Shaping a minibinder against an MHC class I-related protein

The target, a major histocompatibility complex class I-related gene protein-like sequence from Cypriniformes, is: MNIGLGQQKHFLSYKFTADCKANTHPVFKAVCVCDGREIAQYSNEERVWIRSSLTADDWIKAPAEPPESREWFMHQLNTLSNCSDSQCSELHVLQRITGCELEKHSDGTVKSLTVFDEYGFDGEDFIVFNSDALQWIDKNPKAKETQMKWDQQTERNQLLQHYLKTCIHWISTCNNTKK

Our starting design, a 77-residue minibinder, is: MTEEEEKIFEAFKRFGEIYEKIVELAKKKGKLNPSFFDKLNDKAFKLFYKKLKEGVKTGDLEGALEEVEKELIELVK

The predicted pose of the binder on its target:
């Protein structure tokens, strides 16, 4: 079978970035991207997600944001950076990408769905979720303590698995051409 | 998407809103510190998981989420 014939790949992801460095306020940014197009972003000033590419009806059925807040994400950055009250001595960056990639056959049926929830710290892979195994896999020596702690959060991991499985539904919704 | 899937999806959205509300309340009361996040995450996800399963069985996800919020507010008193 020729690989390029009739193959379609689609993705939806939430991307989070937070950084801190000496003598500056920490910066937080979060966006939702579908097939390379930003469809929502988090407003630090309003403390809400703003969905800019969807109609009102599509908004009701739009993908849910992950449940943890900006403050939880900043707390993770502070912990990994050994920062006190977001006062970091050096530049540190925490990144997260969570979502799915959908591959379709030429007839439009689903070929595969890959889900992911992955963290990077200071530009390197840090920890990734194996949804099928309900396990966190450390990719960095600094992630060992986090891996052991997060592996014990059974309910959170089961909820995360369930959340990630709904991603296929949202890819179809956000690719509606009548926006 | 089935009606049940839509209700579960709304439950996740509601849980996220509750989580954010609890964090904001803790921040206003000066209780937002590293140990608070550990306590919140431990209690919040266990409680939501339990109440979500109960609400799916009973058909009352709204009531289940109201109980989640009520119990989580106790963390910030």
């Amino acid at each position: 079978m020729n690989i390029g014939l009739g193959q379609q790949k689609h993705f939806l992801s939430y991307k989070f970035t937070a950084d801190c460095k000496a003598n500056t306020h920490p910066v937080f940014k979060a966006v939702c991207v579908c097939d390379g197009r930003e469809i929502a972003q988090y407003s630090n000033e309003e403390r809400v997600w703003i969905r800019s590419s969807l109609t009102a009806d599509d908004w009701i059925k739009a993908p849910a944001e992950p449940p943890e807040s900006r403050e939880w994400f900043m707390h993770q950055l502070n912990t990994l950076s050994n920062c006190s009250d977001s006062q970091c001595s050096e530049l540190h960056v925490l990144q997260r990408i969570t979502g799915c990639e959908l591959e379709k056959h030429s007839d439009g049926t689903v070929k595969s769905l890959t889900v992911f929830d992955e963290y990077g710290f200071d530009g390197e892979d840090f920890i990734v979720f194996n949804s099928d195994a309900l396990q966190w896999i450390d990719k960095n020596p600094k992630a060992k303590e986090t891996q052991m702690k997060w592996d014990q959060q059974t309910e959170r991991n089961q909820l995360l698995q369930h959340y990630l499985k709904t991603c296929i539904h949202w890819i179809s919704t956000c690719n509606n051409t009548k926006k | 998407m089935t009606e049940e899937e839509e209700k579960i999806f709304e439950a996740f959205k509601r849980f996220g809103e509750i989580y954010e509300k609890i964090v904001e309340l803790a921040k206003k009361k000066g209780k937002l510190n590293p140990s608070f996040f550990d306590k919140l995450n431990d209690k919040a996800f266990k409680l939501f998981y339990k109440k979500l399963k109960e609400g799916v069985k009973t058909g009352d996800l709204e009531g289940a989420l109201e109980e989640v919020e009520k119990e989580l507010i106790e963390l910030v008193k």

The site is a largely helical surface of the target, with adjoining loops. One side offers P67, S69, E71, W72 and H75, and the other a stretch running from E155 and R156 through L159 to W170. The binder lays two helices across it, beginning with many aromatic side chains at the interface, including F9, F12, F37, F45 and Y49. All the structures and outcomes we will see are computed, and none has been tested at the bench. Each trial alters the best binder so far, which we call the working design, and is judged against it.

In trial 1, F37->Q is worth a look, because it is predicted to improve binding greatly. In the binder's second helix, F37 rests against the target's E71, W72 and H75. Glutamine stays against H75 and adds a hydrogen bond to the backbone of E71, which a phenyl ring cannot make. Nearby, the binder's Y19 moves from the target's E68 and S69 to E71 and W72, and the binder's E20 gains a hydrogen bond to S69. A slimmer, polar side chain seems to let this whole region settle. Q37 joins the working design.

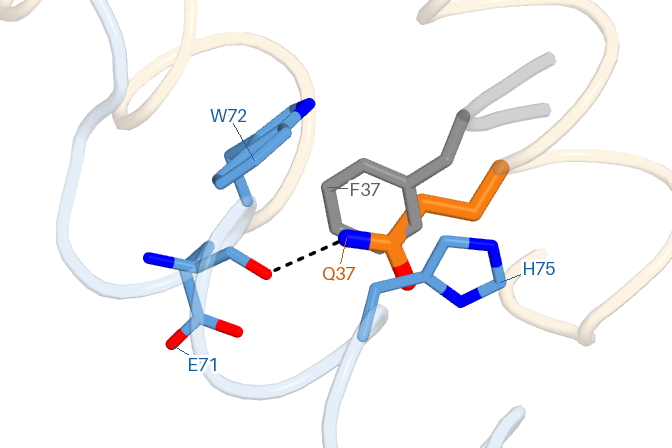
F37->Q beside the target's E71, W72 and H75, with the old side chain in gray, the new one in orange and target residues in blue. Throughout, dashed lines are the polar contacts of just the one model drawn; the text counts only contacts that most of the models share.

Trial 2 is K13->R. Assuming the binder acquires it, the complex is expected to be about as stable as before. This first-helix lysine lies near the target's R51, positive next to positive, and arginine leaves that relationship intact. We keep K13.

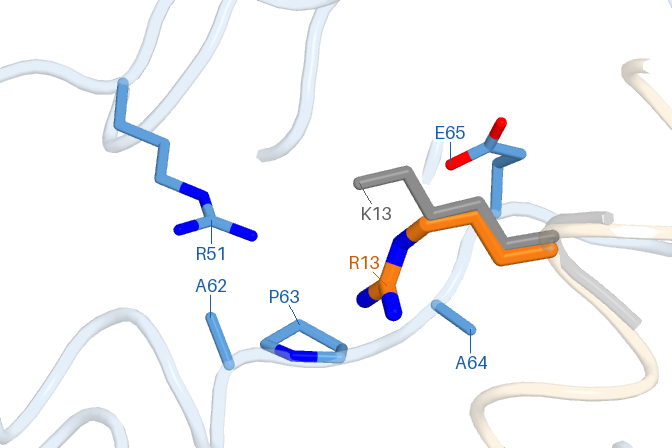
K13->R with the target's R51 and residues A62 to E65.

Trial 3 is D38->W. Put simply, it makes this binder stick far less tightly in the prediction. D38, in the second helix, hydrogen bonds to the target's H75 and forms a salt bridge with K149. The variant cannot be placed reliably on the target, so we have no new contacts to inspect. Presumably a bulky, uncharged ring is a poor substitute for a small carboxylate between those polar partners. D38 stays.

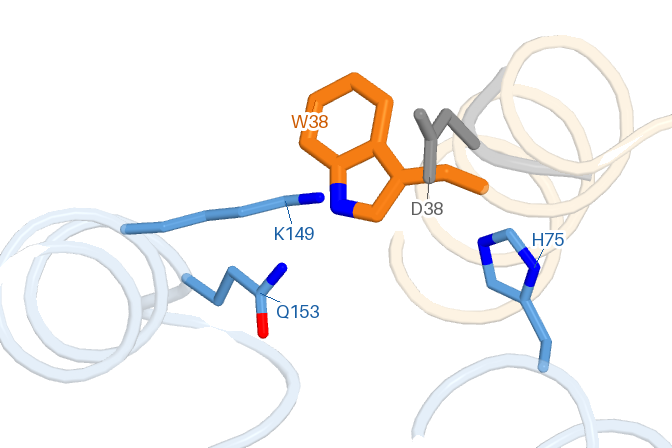
D38->W, laid onto the earlier design's pose, with the target's H75, K149 and Q153.

In trial 4, with E20->D, the modelled binder appears to bind just about as tightly. From the first helix, E20 makes a salt bridge to the target's R47 and hydrogen bonds to S69 and the backbone of R70 and E71, but it also comes close to the negative charge of E71. The shorter aspartate gives up R47 and R70, keeps the bonds to S69 and the E71 backbone, and avoids the close approach of like charges. The losses and the relief may cancel. E20 remains for now.

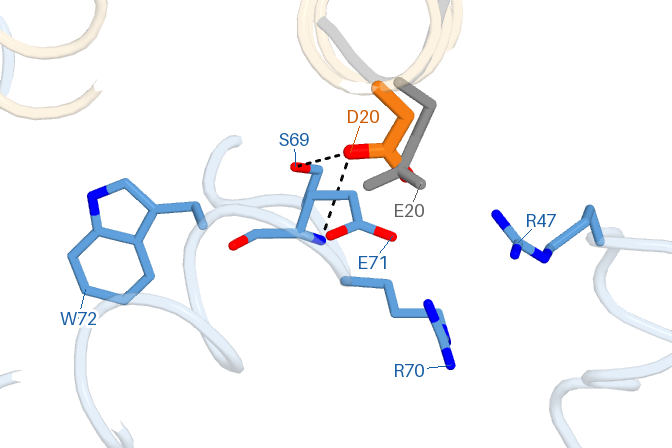
E20->D with the target's R47 and residues S69 to W72.

Trial 5 combines G16->Y + L32->Y + F45->Y. Seemingly, this variant's predicted affinity is far lower than the working design's. Beforehand, G16 in the first helix only grazes the target's P67 and S69, L32 in the binder's loop has no consistent partner, and F45 in the second helix nestles against the target's P67, W72 and R156. Afterwards, no dependable arrangement emerges. A tyrosine where glycine faces the target could well cause crowding, but we cannot single out any one change. All three are dropped.

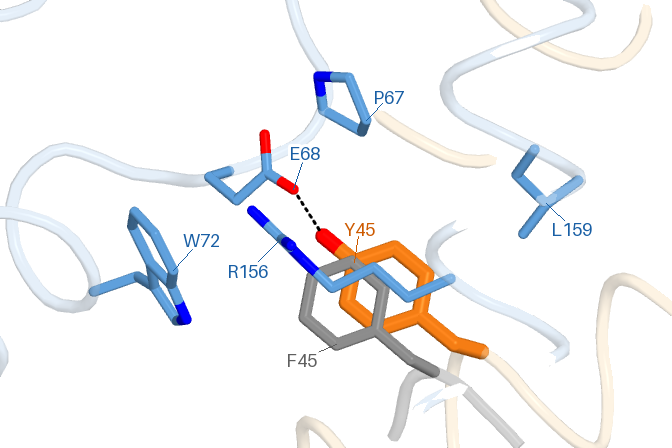
F45->Y with the target's P67, E68, W72, R156 and L159.

In trial 6, K13->R + Y49->Q is worth a look, because it impairs predicted binding. R13 now touches the target's E65. In the second helix, Y49 lies across the target's E155, Q158 and L159 and hydrogen bonds to Q158. Glutamine preserves that bond and still reaches E155 and L159, but no longer lies against Q158. Since K13->R alone made little difference, the likelier cause is the loss of the ring's broad surface, which a hydrogen bond does not replace. Neither change is kept.

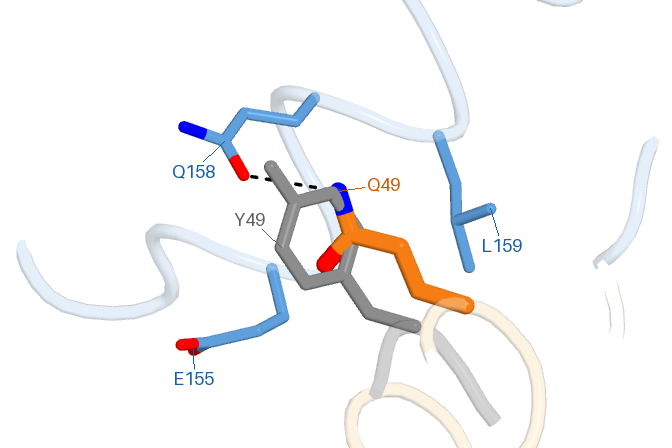
Y49->Q with the target's E155, Q158 and L159.

Trial 7 is F9->Y. Assuming the binder takes this on, the computed complex will be roughly as stable as before. F9, early in the first helix, sits against the target's T166 and W170. Tyrosine holds on to W170 and trades T166 for P63, with no hydrogen bond from its hydroxyl. Either ring appears to serve, and F9 stays.

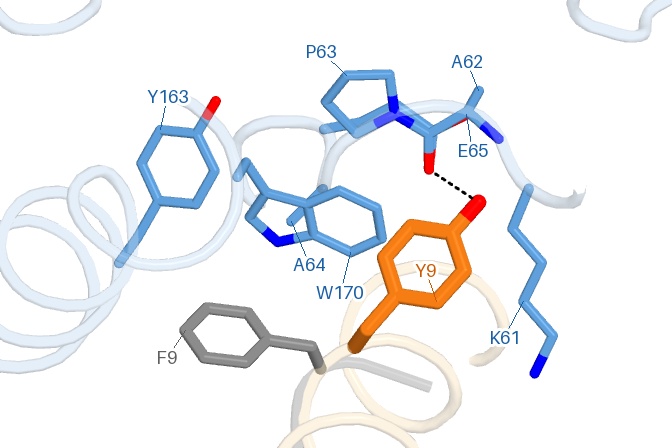
F9->Y with the target's K61 to E65, Y163 and W170.

Trial 8 brings K27->R + L32->V + D38->L. Put simply, the binder is predicted to stick much less tightly. In the working design, K27 of the first helix pairs with the target's E71, L32 has no lasting contact, and D38 engages the target's H75 and K149. The variant finds no trustworthy position on the target. Leucine can make neither of D38's polar interactions, so the result echoes trial 3, although the other changes may contribute. We leave all three behind.

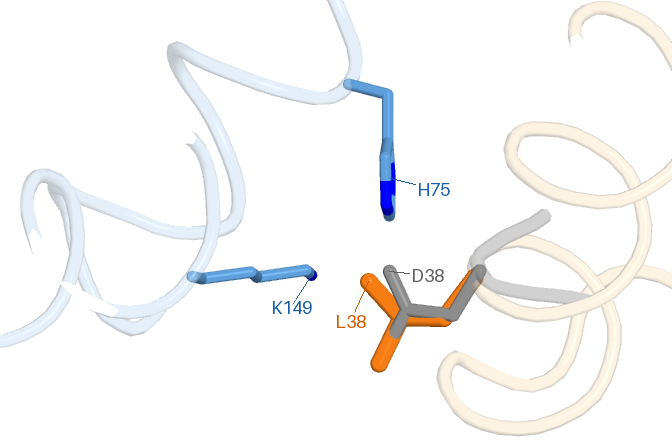
D38->L, laid onto the earlier design's pose, with the target's H75 and K149.

In trial 9, with G16->A + K27->R, the binder appears to bind more tightly in the prediction. Where glycine scarcely reached the target, alanine's methyl group now rests on S69, and alanine also generally favors a helix. K27 had a salt bridge with the target's E71, and arginine's longer, broader tip extends the pairing to D85 as well. Both are plausible gains, and we cannot divide the credit. The result also suggests that R27 was not the trouble in trial 8. A16 and R27 enter the working design.

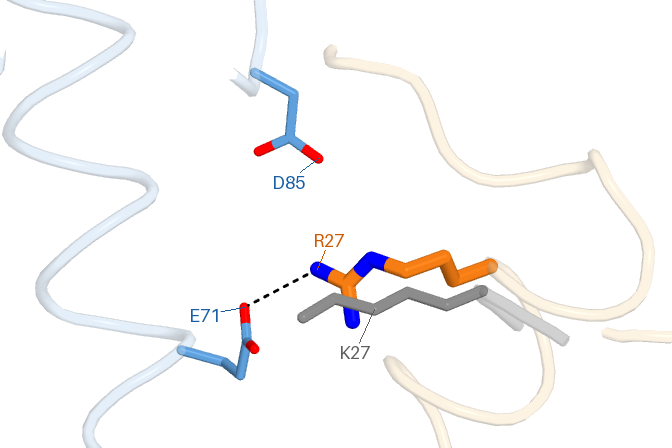
K27->R with the target's E71 and D85.

Trial 10 tries K13->R on this updated binder. Seemingly, its computed affinity is about the same as the working design's. Here K13 has no regular partner, whereas arginine touches the target's A64 and forms a salt bridge with E65. It also approaches the positive R51, and the binder's A16 slips off S69, which may offset the gain. A new salt bridge need not improve a design, and K13 stays.

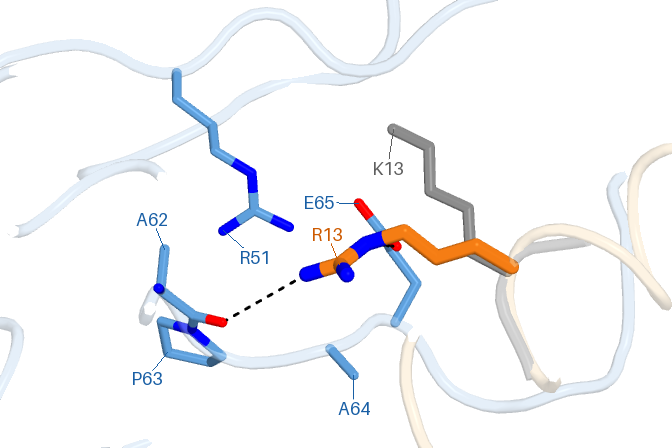
K13->R near the target's R51, A64 and E65.

In trial 11, E20->R is worth a look, because it is predicted to impair binding severely. Arginine still leans on the target's E71, but the hydrogen bonds to S69 and the backbone of R70 and E71 vanish, and the salt bridge with R47 becomes a meeting of positive charges. The binder's R27 also loses its bridge to E71, and A16 its touch on S69. Although the acidic E71 is next door, this spot evidently suits a side chain that accepts hydrogen bonds. The change is discarded.

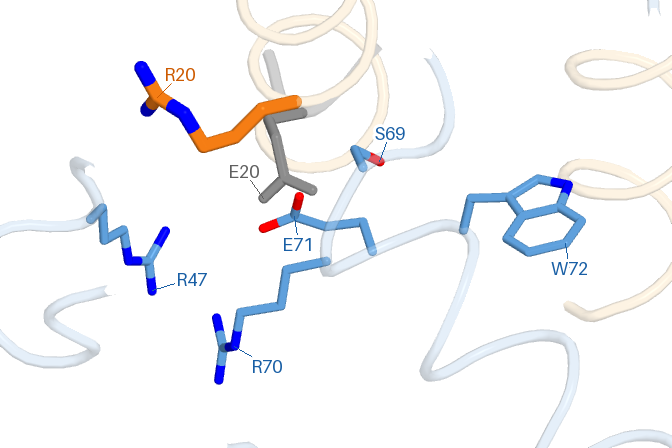
E20->R with the target's R47, S69, R70, E71 and W72.

Trial 12 is F45->L. Assuming the binder acquires it, the complex is expected to be far less stable. F45 spans the target's E68, W72 and R156, while leucine reaches only R156, and the contact between the binder's A16 and the target's S69 also lapses. Being hydrophobic is apparently not enough here, since it seems to take the flat ring to link W72 with R156 across the site. We retain F45.

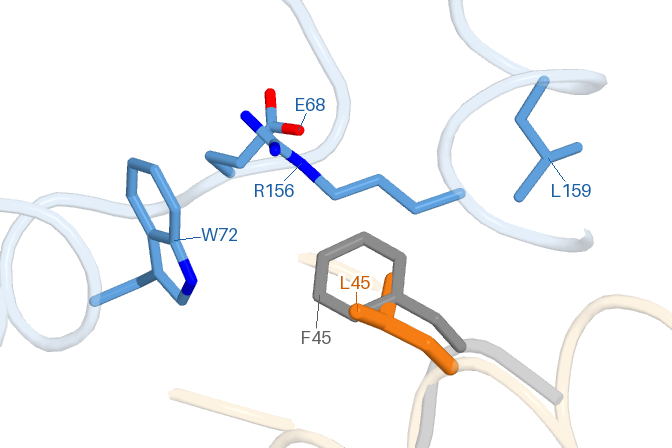
F45->L with the target's E68, W72, R156 and L159.

Trial 13 is E10->K. Put simply, the modelled binder sticks much as before. Neither side chain at this first-helix position has a steady hold on the target, which probably explains why reversing the charge matters so little. The binder's M1, A16 and F45 lose touch with the target's W170, S69 and E68 respectively, suggesting that those contacts are marginal. E10 stays.

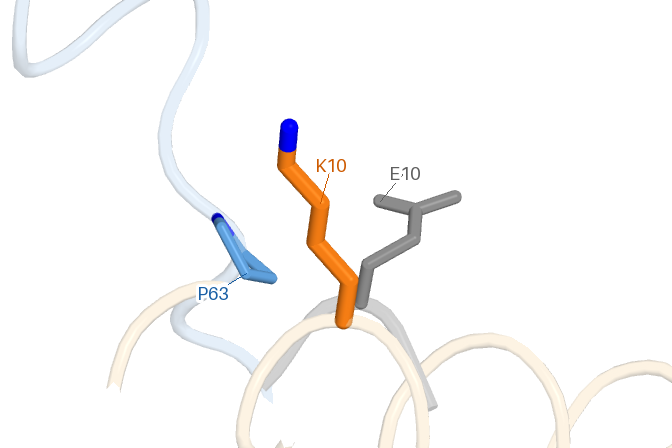
E10->K with the target's P63.

In trial 14, with P34->Q + Q37->L, predicted binding appears far weaker. P34, at the start of the second helix, only brushes the target's H75, while glutamine settles against it and hydrogen bonds to T79. Leucine at 37 also touches H75, but cannot make the hydrogen bond to the backbone of the target's E71. That loss is a reasonable suspect, since phenylalanine also lacked the bond and fared much worse than glutamine, but this trial does not separate the changes. Both are set aside.

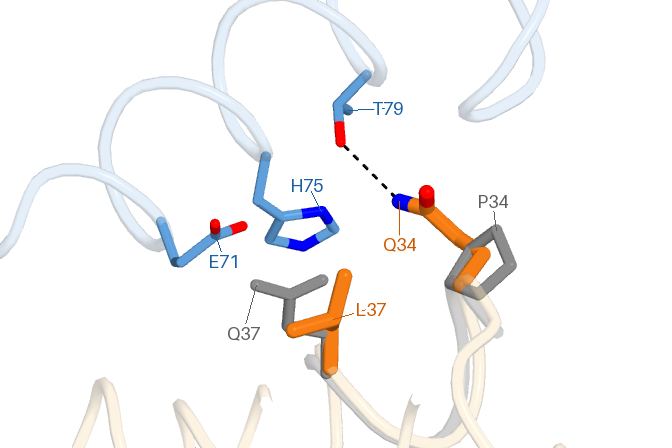
P34->Q + Q37->L with the target's E71, H75 and T79.

Trial 15 joins E20->D + N33->S + P34->N. Seemingly, this variant's predicted affinity is higher than the working design's. D20 behaves as in trial 4, keeping the hydrogen bonds to the target's S69 and E71 backbone while giving up R47 and R70. Loop position 33 has no stable contact as either residue. N34 sits against the target's H75 more fully than proline did and hydrogen bonds to the backbone of C83, and farther off the binder's F9 gains the target's H162. Because E20->D was neutral on an earlier design, N34 is an appealing explanation, but it is never tested alone. All three changes are carried forward.

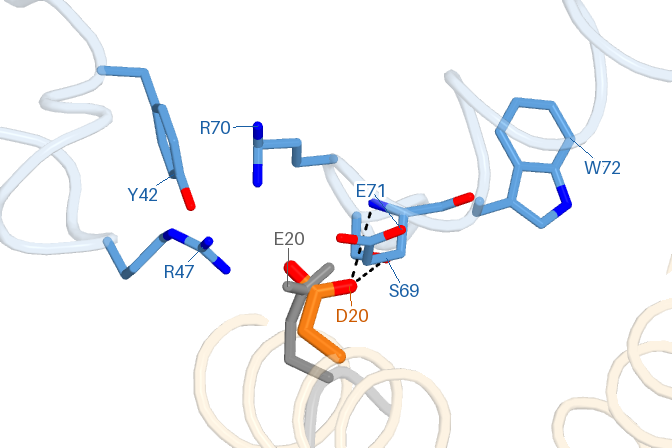
E20->D with the target's Y42, R47 and residues S69 to W72.

In trial 16, D20->K is worth a look, because it sharply impairs computed binding. Lysine touches the target's E71, but loses the hydrogen bonds to S69 and the E71 backbone and puts a positive charge near R47. The disturbance spreads: the binder's R27 and Q37 lose their bonds to E71, and F9 leaves H162. A new salt bridge from the binder's E24 to R47 does not make up the difference. As with arginine, a basic residue seems to undo the local network, so D20 stays.

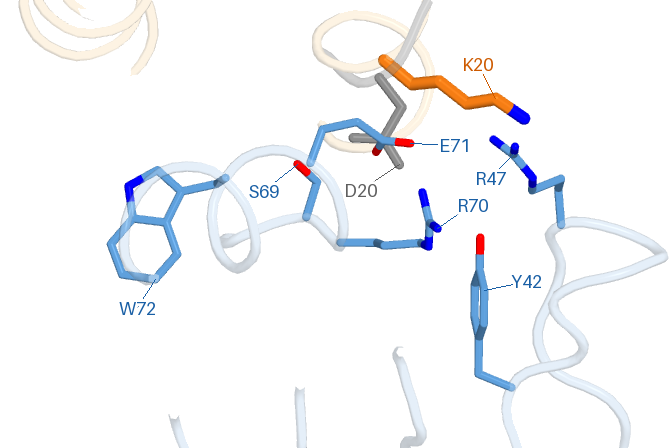
D20->K with the target's Y42, R47, S69, R70, E71 and W72.

The best design overall is therefore the one from trial 15. It carries G16->A + E20->D + K27->R + N33->S + P34->N + F37->Q, and is predicted to bind far better than the starting design, with a confidently modelled interface.

Its sequence is: MTEEEEKIFEAFKRFAEIYDKIVELARKKGKLSNSFQDKLNDKAFKLFYKKLKEGVKTGDLEGALEEVEKELIELVK

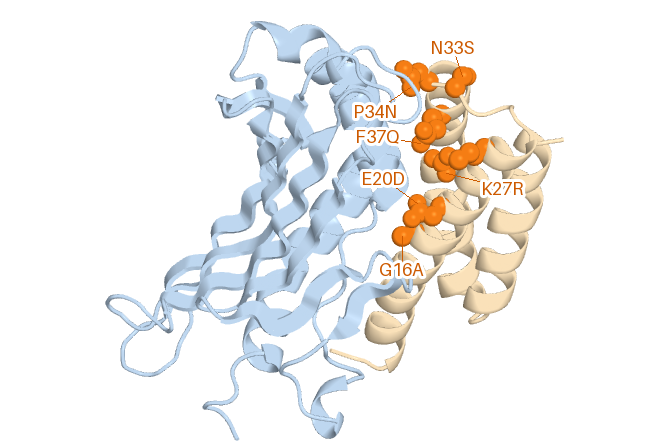
The whole final complex, with the target in pale blue, the binder in pale orange and the side chains that differ from the start as orange spheres.

So what does this target want? Around its S69, E71 and H75, the predictions favor polar side chains that reach the backbone as well as the side chains. That means glutamine at binder position 37, the clearest single gain, an acid of either length at 20, and aspartate at 38 to meet H75 and K149. They also favor alanine at 16, arginine at 27 reaching toward E71 and D85, and asparagine at 34, though each improved the design only in company with other changes.

Elsewhere, the predictions favor aromatic rings: phenylalanine at binder position 45 between the target's W72 and R156, tyrosine at 49 over Q158 and L159, and either ring at 9 against W170. The binder's F12, Y19 and F48 also line the interface but were never varied, while the changes tried at 10 and 13 matter little. What the predictions warn against is a positive charge at 20, a hydrophobic replacement at 37 or 38, a smaller non-aromatic residue at 45 or 49 and, more tentatively, bulk at 16.